# Changing a minibinder against a cotton pentacotripeptide-repeat region

The target is the pentacotripeptide-repeat region of a PRORP domain-containing protein from Gossypium.

Target sequence: MVSEAEFIIDTMRMQGIDPDVFTYNALINGHCLQKRMDKARTILQLMIKKGCGPHILRPIPDTVTYSTLMQGMCQLGRTSSACELLRKMLAFGQVPDLVTCSILLDGFRKRGKLQEALKLFQAMRNSKLELNIGCYNIFIDGLCKAGHIEAGKDIS

Starting binder: GLKTLEDKKGKRYPFGAHVEIDKGKITLFVFAKEESAVELAKKAFEKLGLIVKSIKKESLKFDIPSEEVLEKLKKNYYIKVFNLN

Structure prediction before any mutation:
Amino acid sequence: MVSEAEFIIDTMRMQGIDPDVFTYNALINGHCLQKRMDKARTILQLMIKKGCGPHILRPIPDTVTYSTLMQGMCQLGRTSSACELLRKMLAFGQVPDLVTCSILLDGFRKRGKLQEALKLFQAMRNSKLELNIGCYNIFIDGLCKAGHIEAGKDIS
Amino acid sequence: GLKTLEDKKGKRYPFGAHVEIDKGKITLFVFAKEESAVELAKKAFEKLGLIVKSIKKESLKFDIPSEEVLEKLKKNYYIKVFNLN
């Protein structure tokens, strides 16, 4: 499945047809499902490279791009890589949504990295970024279920 | 459009960046893939007074030693600042 998608993308490029964000996201997802995270990250870097190119459709990574990679990293227990993806997501101007928050909470809870993720989300709130209130509620719920009564207060 | 760094030949390299302030420590995080982009970022930000903290495969960290250097950075680049305190 993944090799067929790569063939289709290569064929598109040979014909002068530029893949769009949806095409790249599908390829990233295929690589993540096969646990080929290095190839999935290579596709992200290609999207970033093409995102500053000339006037043809620019496949700028979006929220789905980053959340797909984060899910793959978390499923492999690579929570520090997922944390770096969150920073990269923010650095390139993308804002986490409810799906992103759910993926990160589950992965970070399992690996004890929740405090770093909470500090970043709290900093985004302090900087008045447009975060969905549901993102905070997901983290509050996760901390309360882990028995951290004071941590729920710190998020609000 | 993505932010870019430009070499002497006019080639542009995309990068992402943001600043974190944590208990008075000011850090610039930069995401750049290509070795040329990494060298350009290092050179450009050191010229502004930032100090390289680490270089990894796809990222760089710089210490920002003062508020004056932070303001200099913000004059040259649109970079968001996140205060963790």
């Amino acid at each position: 499945m993944v090799s067929e998608a790569e063939f289709i993308i290569d064929t598109m490029r040979m014909q002068g047809i530029d893949p769009d964000v949806f095409t790249y996201n599908a390829l990233i997802n295929g690589h993540c499902l096969q646990k080929r995270m290095d190839k999935a990250r290579t596709i992200l870097q290609l999207m970033i490279k093409k995102g500053c190119g000339p006037h043809i459709l620019r496949p700028i990574p979006d929220t789905v791009t980053y959340s797909t990679l984060m899910q793959g990293m978390c499923q492999l227990g690579r929570t520090s890589s997922a944390c770096e993806l969150l920073r990269k997501m923010l650095a390139f101007g993308q804002v986490p949504d409810l799906v992103t928050c759910s993926i990160l909470l589950d992965g970070f809870r399992k690996r004890g990295k929740l405090q770093e993720a909470l500090k970043l989300f709290q900093a985004m709130r302090n900087s008045k970024l447009e975060l969905n209130i549901g993102c905070y509620n997901i983290f509050i719920d996760g901390l309360c279920k882990a028995g951290h009564i004071e941590a729920g207060k710190d998020i609000s | 459009g993505l932010k870019t760094l430009e070499d002497k030949k006019g080639k542009r390299y995309p990068f992402g960046a943001h600043v974190e302030i944590d208990k008075g420590k000011i850090t610039l995080f930069v995401f750049a893939k290509e070795e040329s982009a990494v060298e350009l970022a290092k050179k450009a930000f050191e010229k502004l007074g930032l100090i390289v903290k680490s270089i990894k495969k796809e990222s760089l960290k710089f210490d920002i030693p003062s508020e004056e250097v932070l303001e200099k950075l913000k004059k040259n680049y649109y970079i968001k600042v996140f205060n963790l305190n």

All structures and binding outcomes here are computed predictions, not measurements.

## Contacts with target Q45, R87 and N126

Binder K33, in a loop, rests against target Q45. What would you expect K33T to do to binding?

Probably weaken it, so the starting design remains the incumbent. The model cannot place this design reliably; threonine may be too short to replace lysine's contact in this setting.

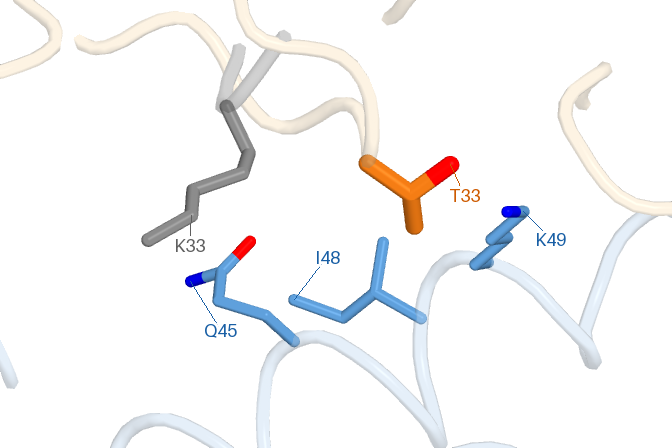
K33T overlaid on the earlier pose near target Q45, I48 and K49, with the old side chain gray, the new one orange and target residues blue. Here and below, any dashes link polar atoms that lie close in one sampled model; only those that persist from model to model count as bonds in the text.

Binder E20, on the first strand, forms a salt bridge with target R87. Does E20D do anything to binding?

Yes, it is predicted to weaken it, and is dropped. The pose becomes uncertain. Aspartate keeps the charge but is a carbon shorter, suggesting that reach matters.

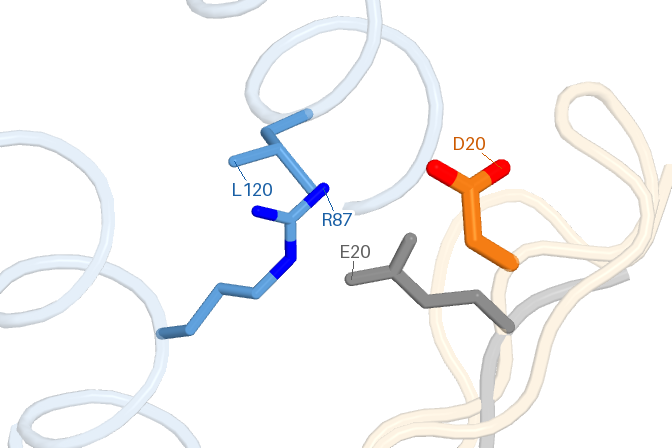
E20D overlaid on the earlier pose near target R87 and L120.

Binder F29 lies against target R87 and K33 against Q45, while N83 makes a backbone hydrogen bond to target N126 and K57 has no steady partner. Would you expect F29Y, K33P, K57G and N83K together to help engagement?

Yes, they should help greatly, and this design becomes the incumbent. Y29 stays against R87, P33 meets target I48 as well as Q45, G57 stays free, and K83 only grazes N126 and its neighbors. Binder E34 gains target K49, while binder K80 loosens from target L129. Proline may supply useful nonpolar contact, but no single change can be credited.

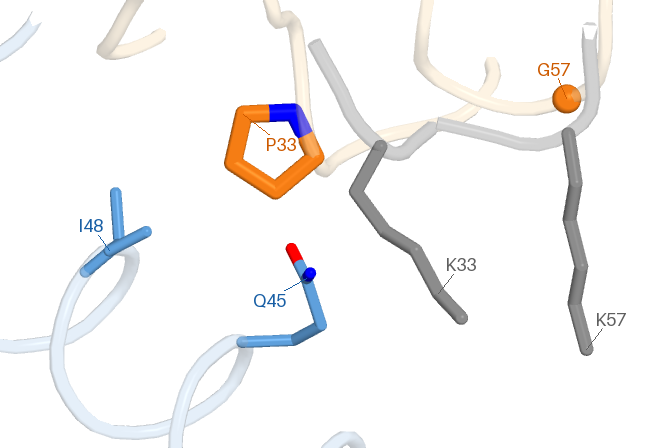
K33P and K57G, with target Q45 and I48.

Binder K83, on the fifth strand, skims target A123, N126 and S127. Is K83I likely to make the binder stickier?

No, predicted binding is about the same, and K83 stays. I83 restores the hydrogen bond to N126, but that bond uses the backbone, so the side chain may matter little.

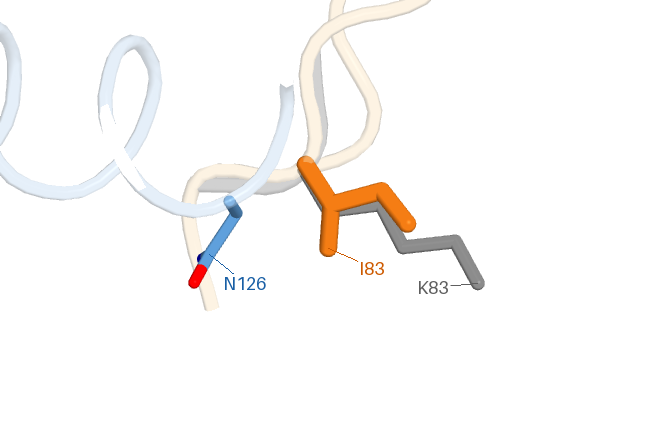
K83I beside target N126.

## The central strands and flanking loops

Binder F31, on the second strand, nestles among target R87, K88, A91 and F92. Binder F15 and G16 brush target F92, G16 also A91, and binder K80 brushes target L129. Is this a worse binder than the incumbent after F15M, G16K, F31M and K80I?

Yes, it is predicted to bind far worse and is discarded. No dependable pose emerges. Losing F31's ring or crowding position 16 could be responsible.

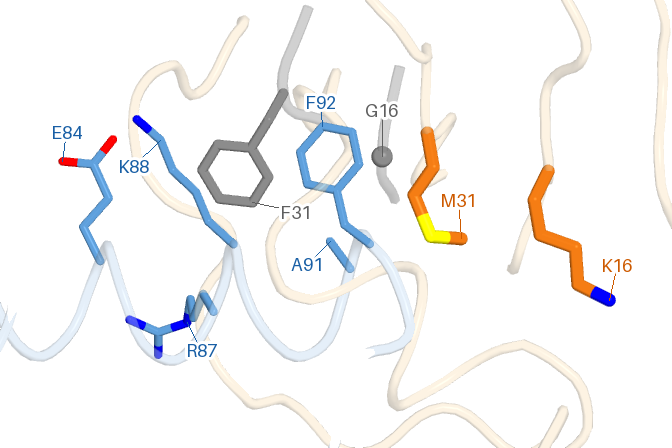
F31M and G16K overlaid on the earlier pose near target R87, K88, A91 and F92.

Binder Y29 leans on target R87, R12 and F15 lightly touch target C52 and F92 respectively, and N85 has no lasting contact. What might R12L, F15W, Y29E and N85Q do to binding?

Probably weaken it greatly, so the incumbent stands. L12 and W15 remain marginal, Q85 grazes target N126, and E29 hardly reaches R87 despite its opposite charge. Binder P33 trades its packing for a backbone hydrogen bond to target Q45, which binder E58 stops bonding to; binder E34 gains a salt bridge with target K49. R87 may prefer a ring at position 29, though the changes are not separated.

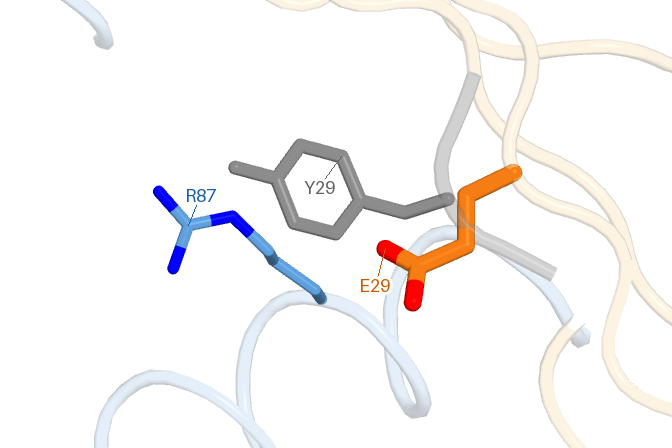
Y29E beside target R87.

Binder P33 sits against target Q45 and I48. Does P33L affect binding at all?

Yes, the prediction is weaker, and proline stays. L33 contacts I48 and target F92 and bonds to Q45 through its backbone, but binder E58 loses its salt bridge with target K88. The larger side chain may shift the fit at that bridge's expense.

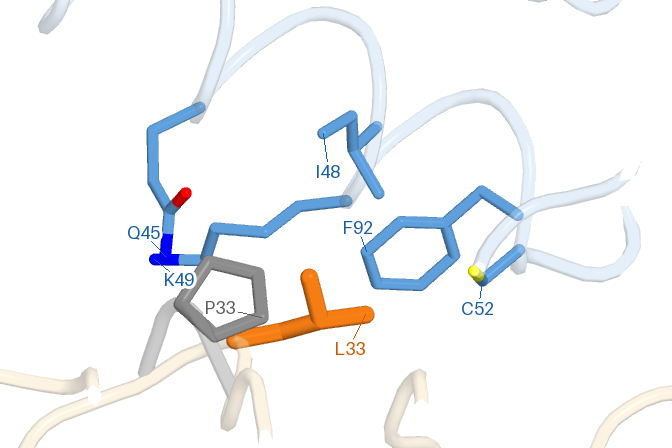
P33L among target Q45, I48, C52 and F92.

Binder P14 rests on target I48 and C52, and L84 on target A123; binder F15 and K83 make only glancing contacts. Should P14G, F15Q, K83T and L84M help the binder engage?

No, they should hinder it severely, and none is kept. The binder's placement becomes unreliable. Glycine removes a nonpolar contact and may loosen the loop, but the other changes could contribute.

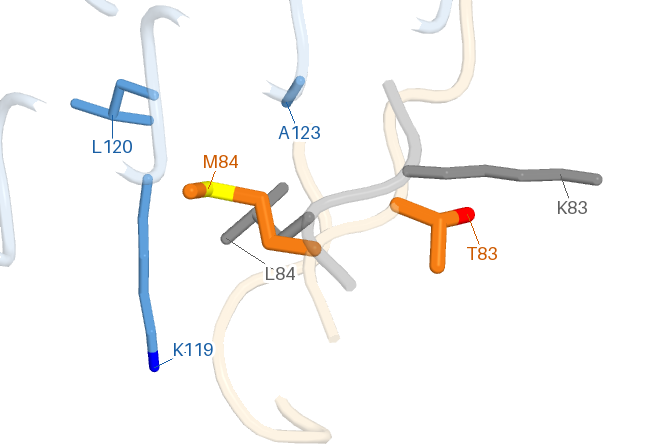
L84M and K83T overlaid on the earlier pose near target K119, L120 and A123.

Binder L2, in the N-terminal loop, covers target I48, G51 and C52. Is L2P likely to add stickiness?

No, predicted binding is essentially unchanged, and leucine stays. P2 only skims G51 and C52, suggesting that this packing is dispensable.

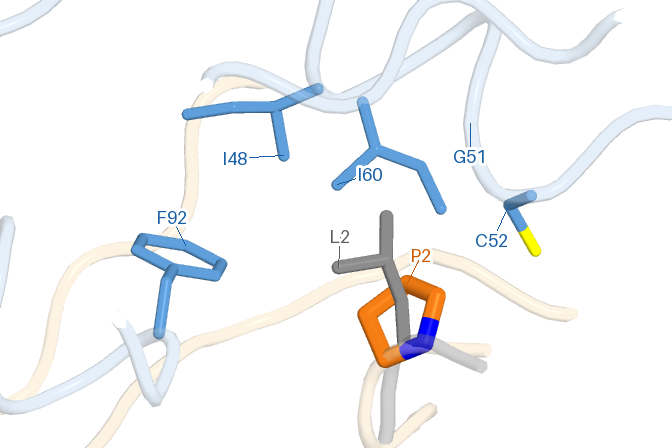
L2P near target I48, G51 and C52.

## Charged partners and nonpolar patches

Binder E58 hydrogen-bonds to target Q45 and pairs with target K88. Binder F31 fills the site by target A91 and F92, L84 meets target A123, and K80 grazes target L129. Do F31L, E58K, K80R and L84W leave a worse binder than the incumbent?

Yes, a far worse one in the prediction, and it is set aside. Its pose is unresolved. Lysine at position 58 could repel K88, and leucine lacks F31's flat face, but neither effect is isolated.

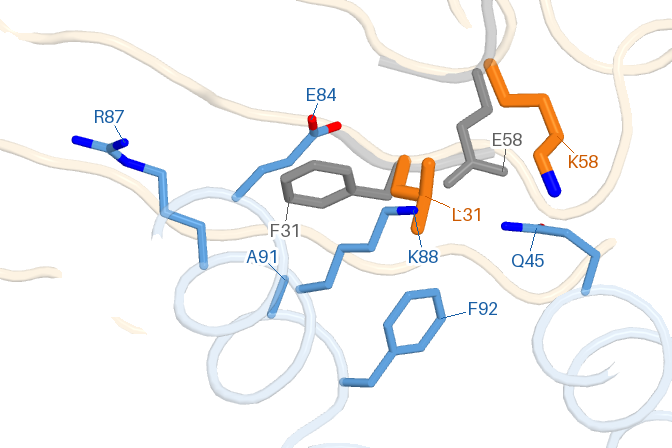
F31L and E58K overlaid on the earlier pose near target Q45, K88, A91 and F92.

Binder E34, in a loop, lies alongside target K49. What would you expect E34K to do to binding strength?

Probably reduce it sharply, so glutamate stays. K34 scarcely contacts K49, plausibly because attraction has become repulsion.

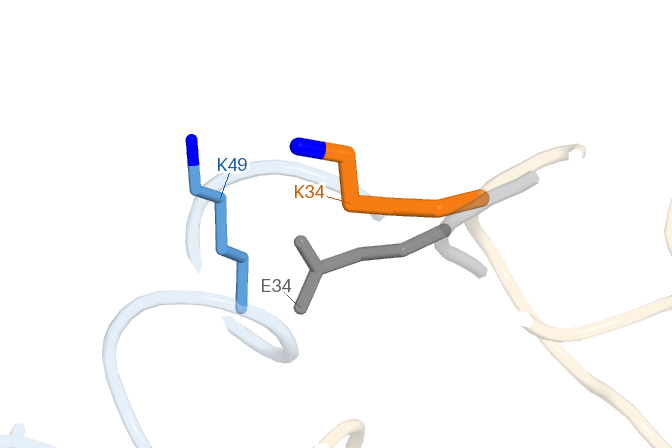
E34K beside target K49.

Binder F82, on the fifth strand, sits among target L90, M124, S127 and L129. Does F82Y do anything to binding?

Not really; it is predicted to be neutral and is not adopted. Y82 keeps L90 and S127 but loses the others, while binder H18 gains a hydrogen bond to target R87's backbone. Either ring seems acceptable.

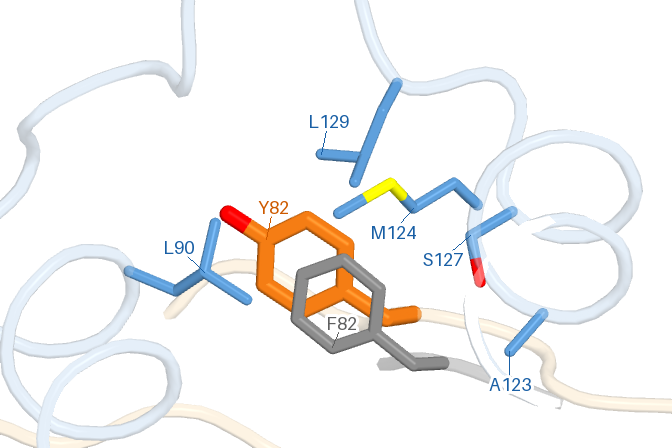
F82Y among target L90, M124, S127 and L129.

Binder Y29 contacts target R87, E58 holds target Q45 and K88, L84 meets target A123, and R12 brushes target C52. Would R12Q, Y29H, E58Q and L84R help engagement?

No, they should hinder it greatly, and the incumbent holds. No trustworthy pose is found. Glutamine at position 58 cannot form a salt bridge, and arginine at 84 would sit near the target's positive K119; either might contribute.

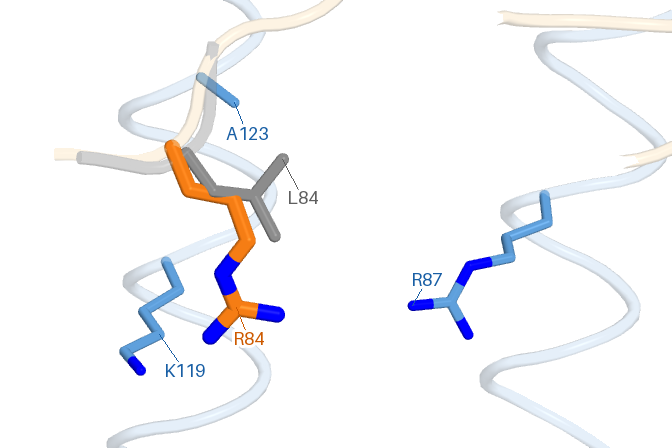
L84R overlaid on the earlier pose near target R87, K119 and A123.

## The second strand and its surroundings

Binder P33 still rests on target Q45 and I48. Is P33T likely to make the binder stickier?

Yes, it is predicted to be stickier and becomes the incumbent. T33 contacts target I48, C52 and F92, although binder L2 and P14 lose some packing and binder A17 loses its backbone bond to target A91. A compact, branched side chain may suit this patch. Yet threonine fared worse in the starting design, so its value apparently depends on the accompanying F29Y, K57G and N83K, in a way the contacts do not explain.

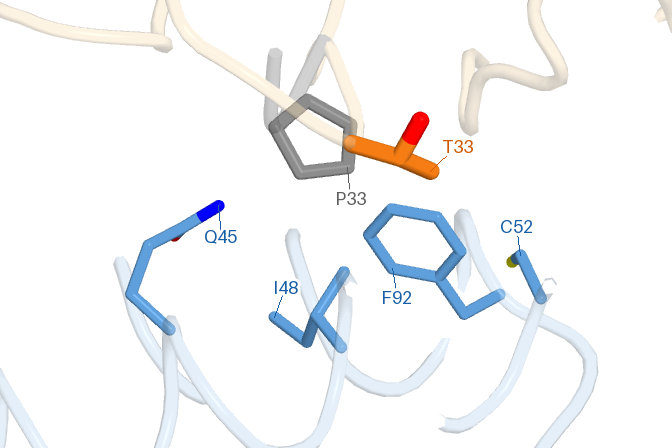
P33T among target Q45, I48, C52 and F92, with the old binder overlaid on the new pose.

Binder G16 and A17 graze target A91, F31 occupies the site between target R87 and F92, and L84 touches target A123. Is the binder worse than the incumbent after G16L, A17I, F31W and L84Y?

Yes, it is expected to bind far worse and is dropped. Its position on the target is uncertain. Every change adds bulk, so crowding is plausible.

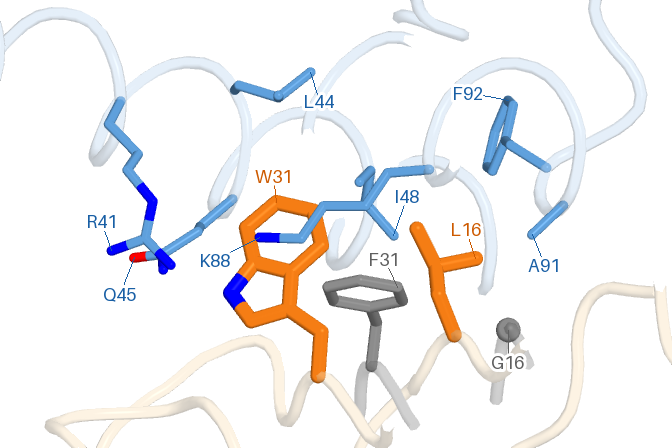
F31W and G16L near target I48, K88, A91 and F92.

Binder I26, on the second strand, has no steady contact with the target. What would you expect from I26K?

Probably stronger binding, and this design becomes the incumbent. K26 has no steady partner either, so the contacts do not explain the gain.

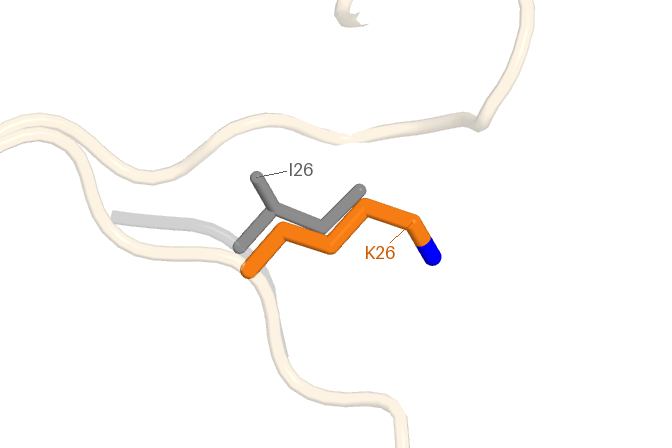
I26K, with no target residue close enough to show.

## What this target wants

The best design carries I26K, F29Y, K33T, K57G and N83K. It is predicted to bind far better than the start, with a confidently modelled interface.

Final binder: GLKTLEDKKGKRYPFGAHVEIDKGKKTLYVFATEESAVELAKKAFEKLGLIVKSIKGESLKFDIPSEEVLEKLKKNYYIKVFKLN

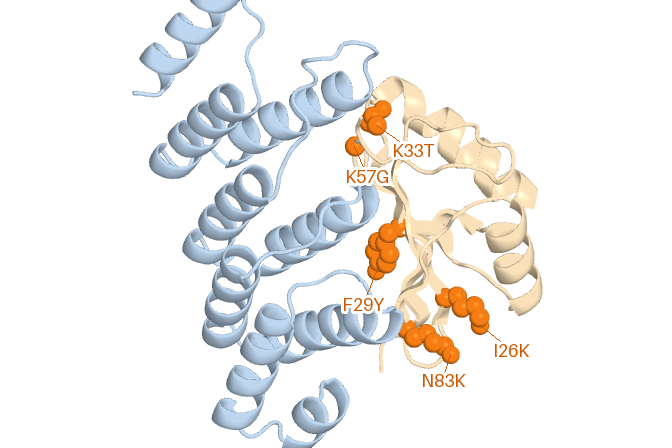
The final complex, with the target pale blue, the binder pale orange and side chains that differ from the start as orange spheres.

The predictions favor glutamate at binder positions 20 and 34, facing target R87 and K49. Binder D22 also pairs with target K119, though it is never varied. In the improved background they favor threonine at 33, against target I48, C52 and F92, and lysine at 26. Either phenylalanine or tyrosine suits 82, near target S127, while 2 and 83 tolerate the substitutions tried.

They also favor keeping binder Y29 against target R87, F31 against A91 and F92, E58 near Q45, and L84 on A123, with G16 left small. That evidence is less direct, since these residues are only replaced alongside others.

The predicted liabilities to avoid are a shorter acid at 20, a positive charge at 34 and leucine at 33.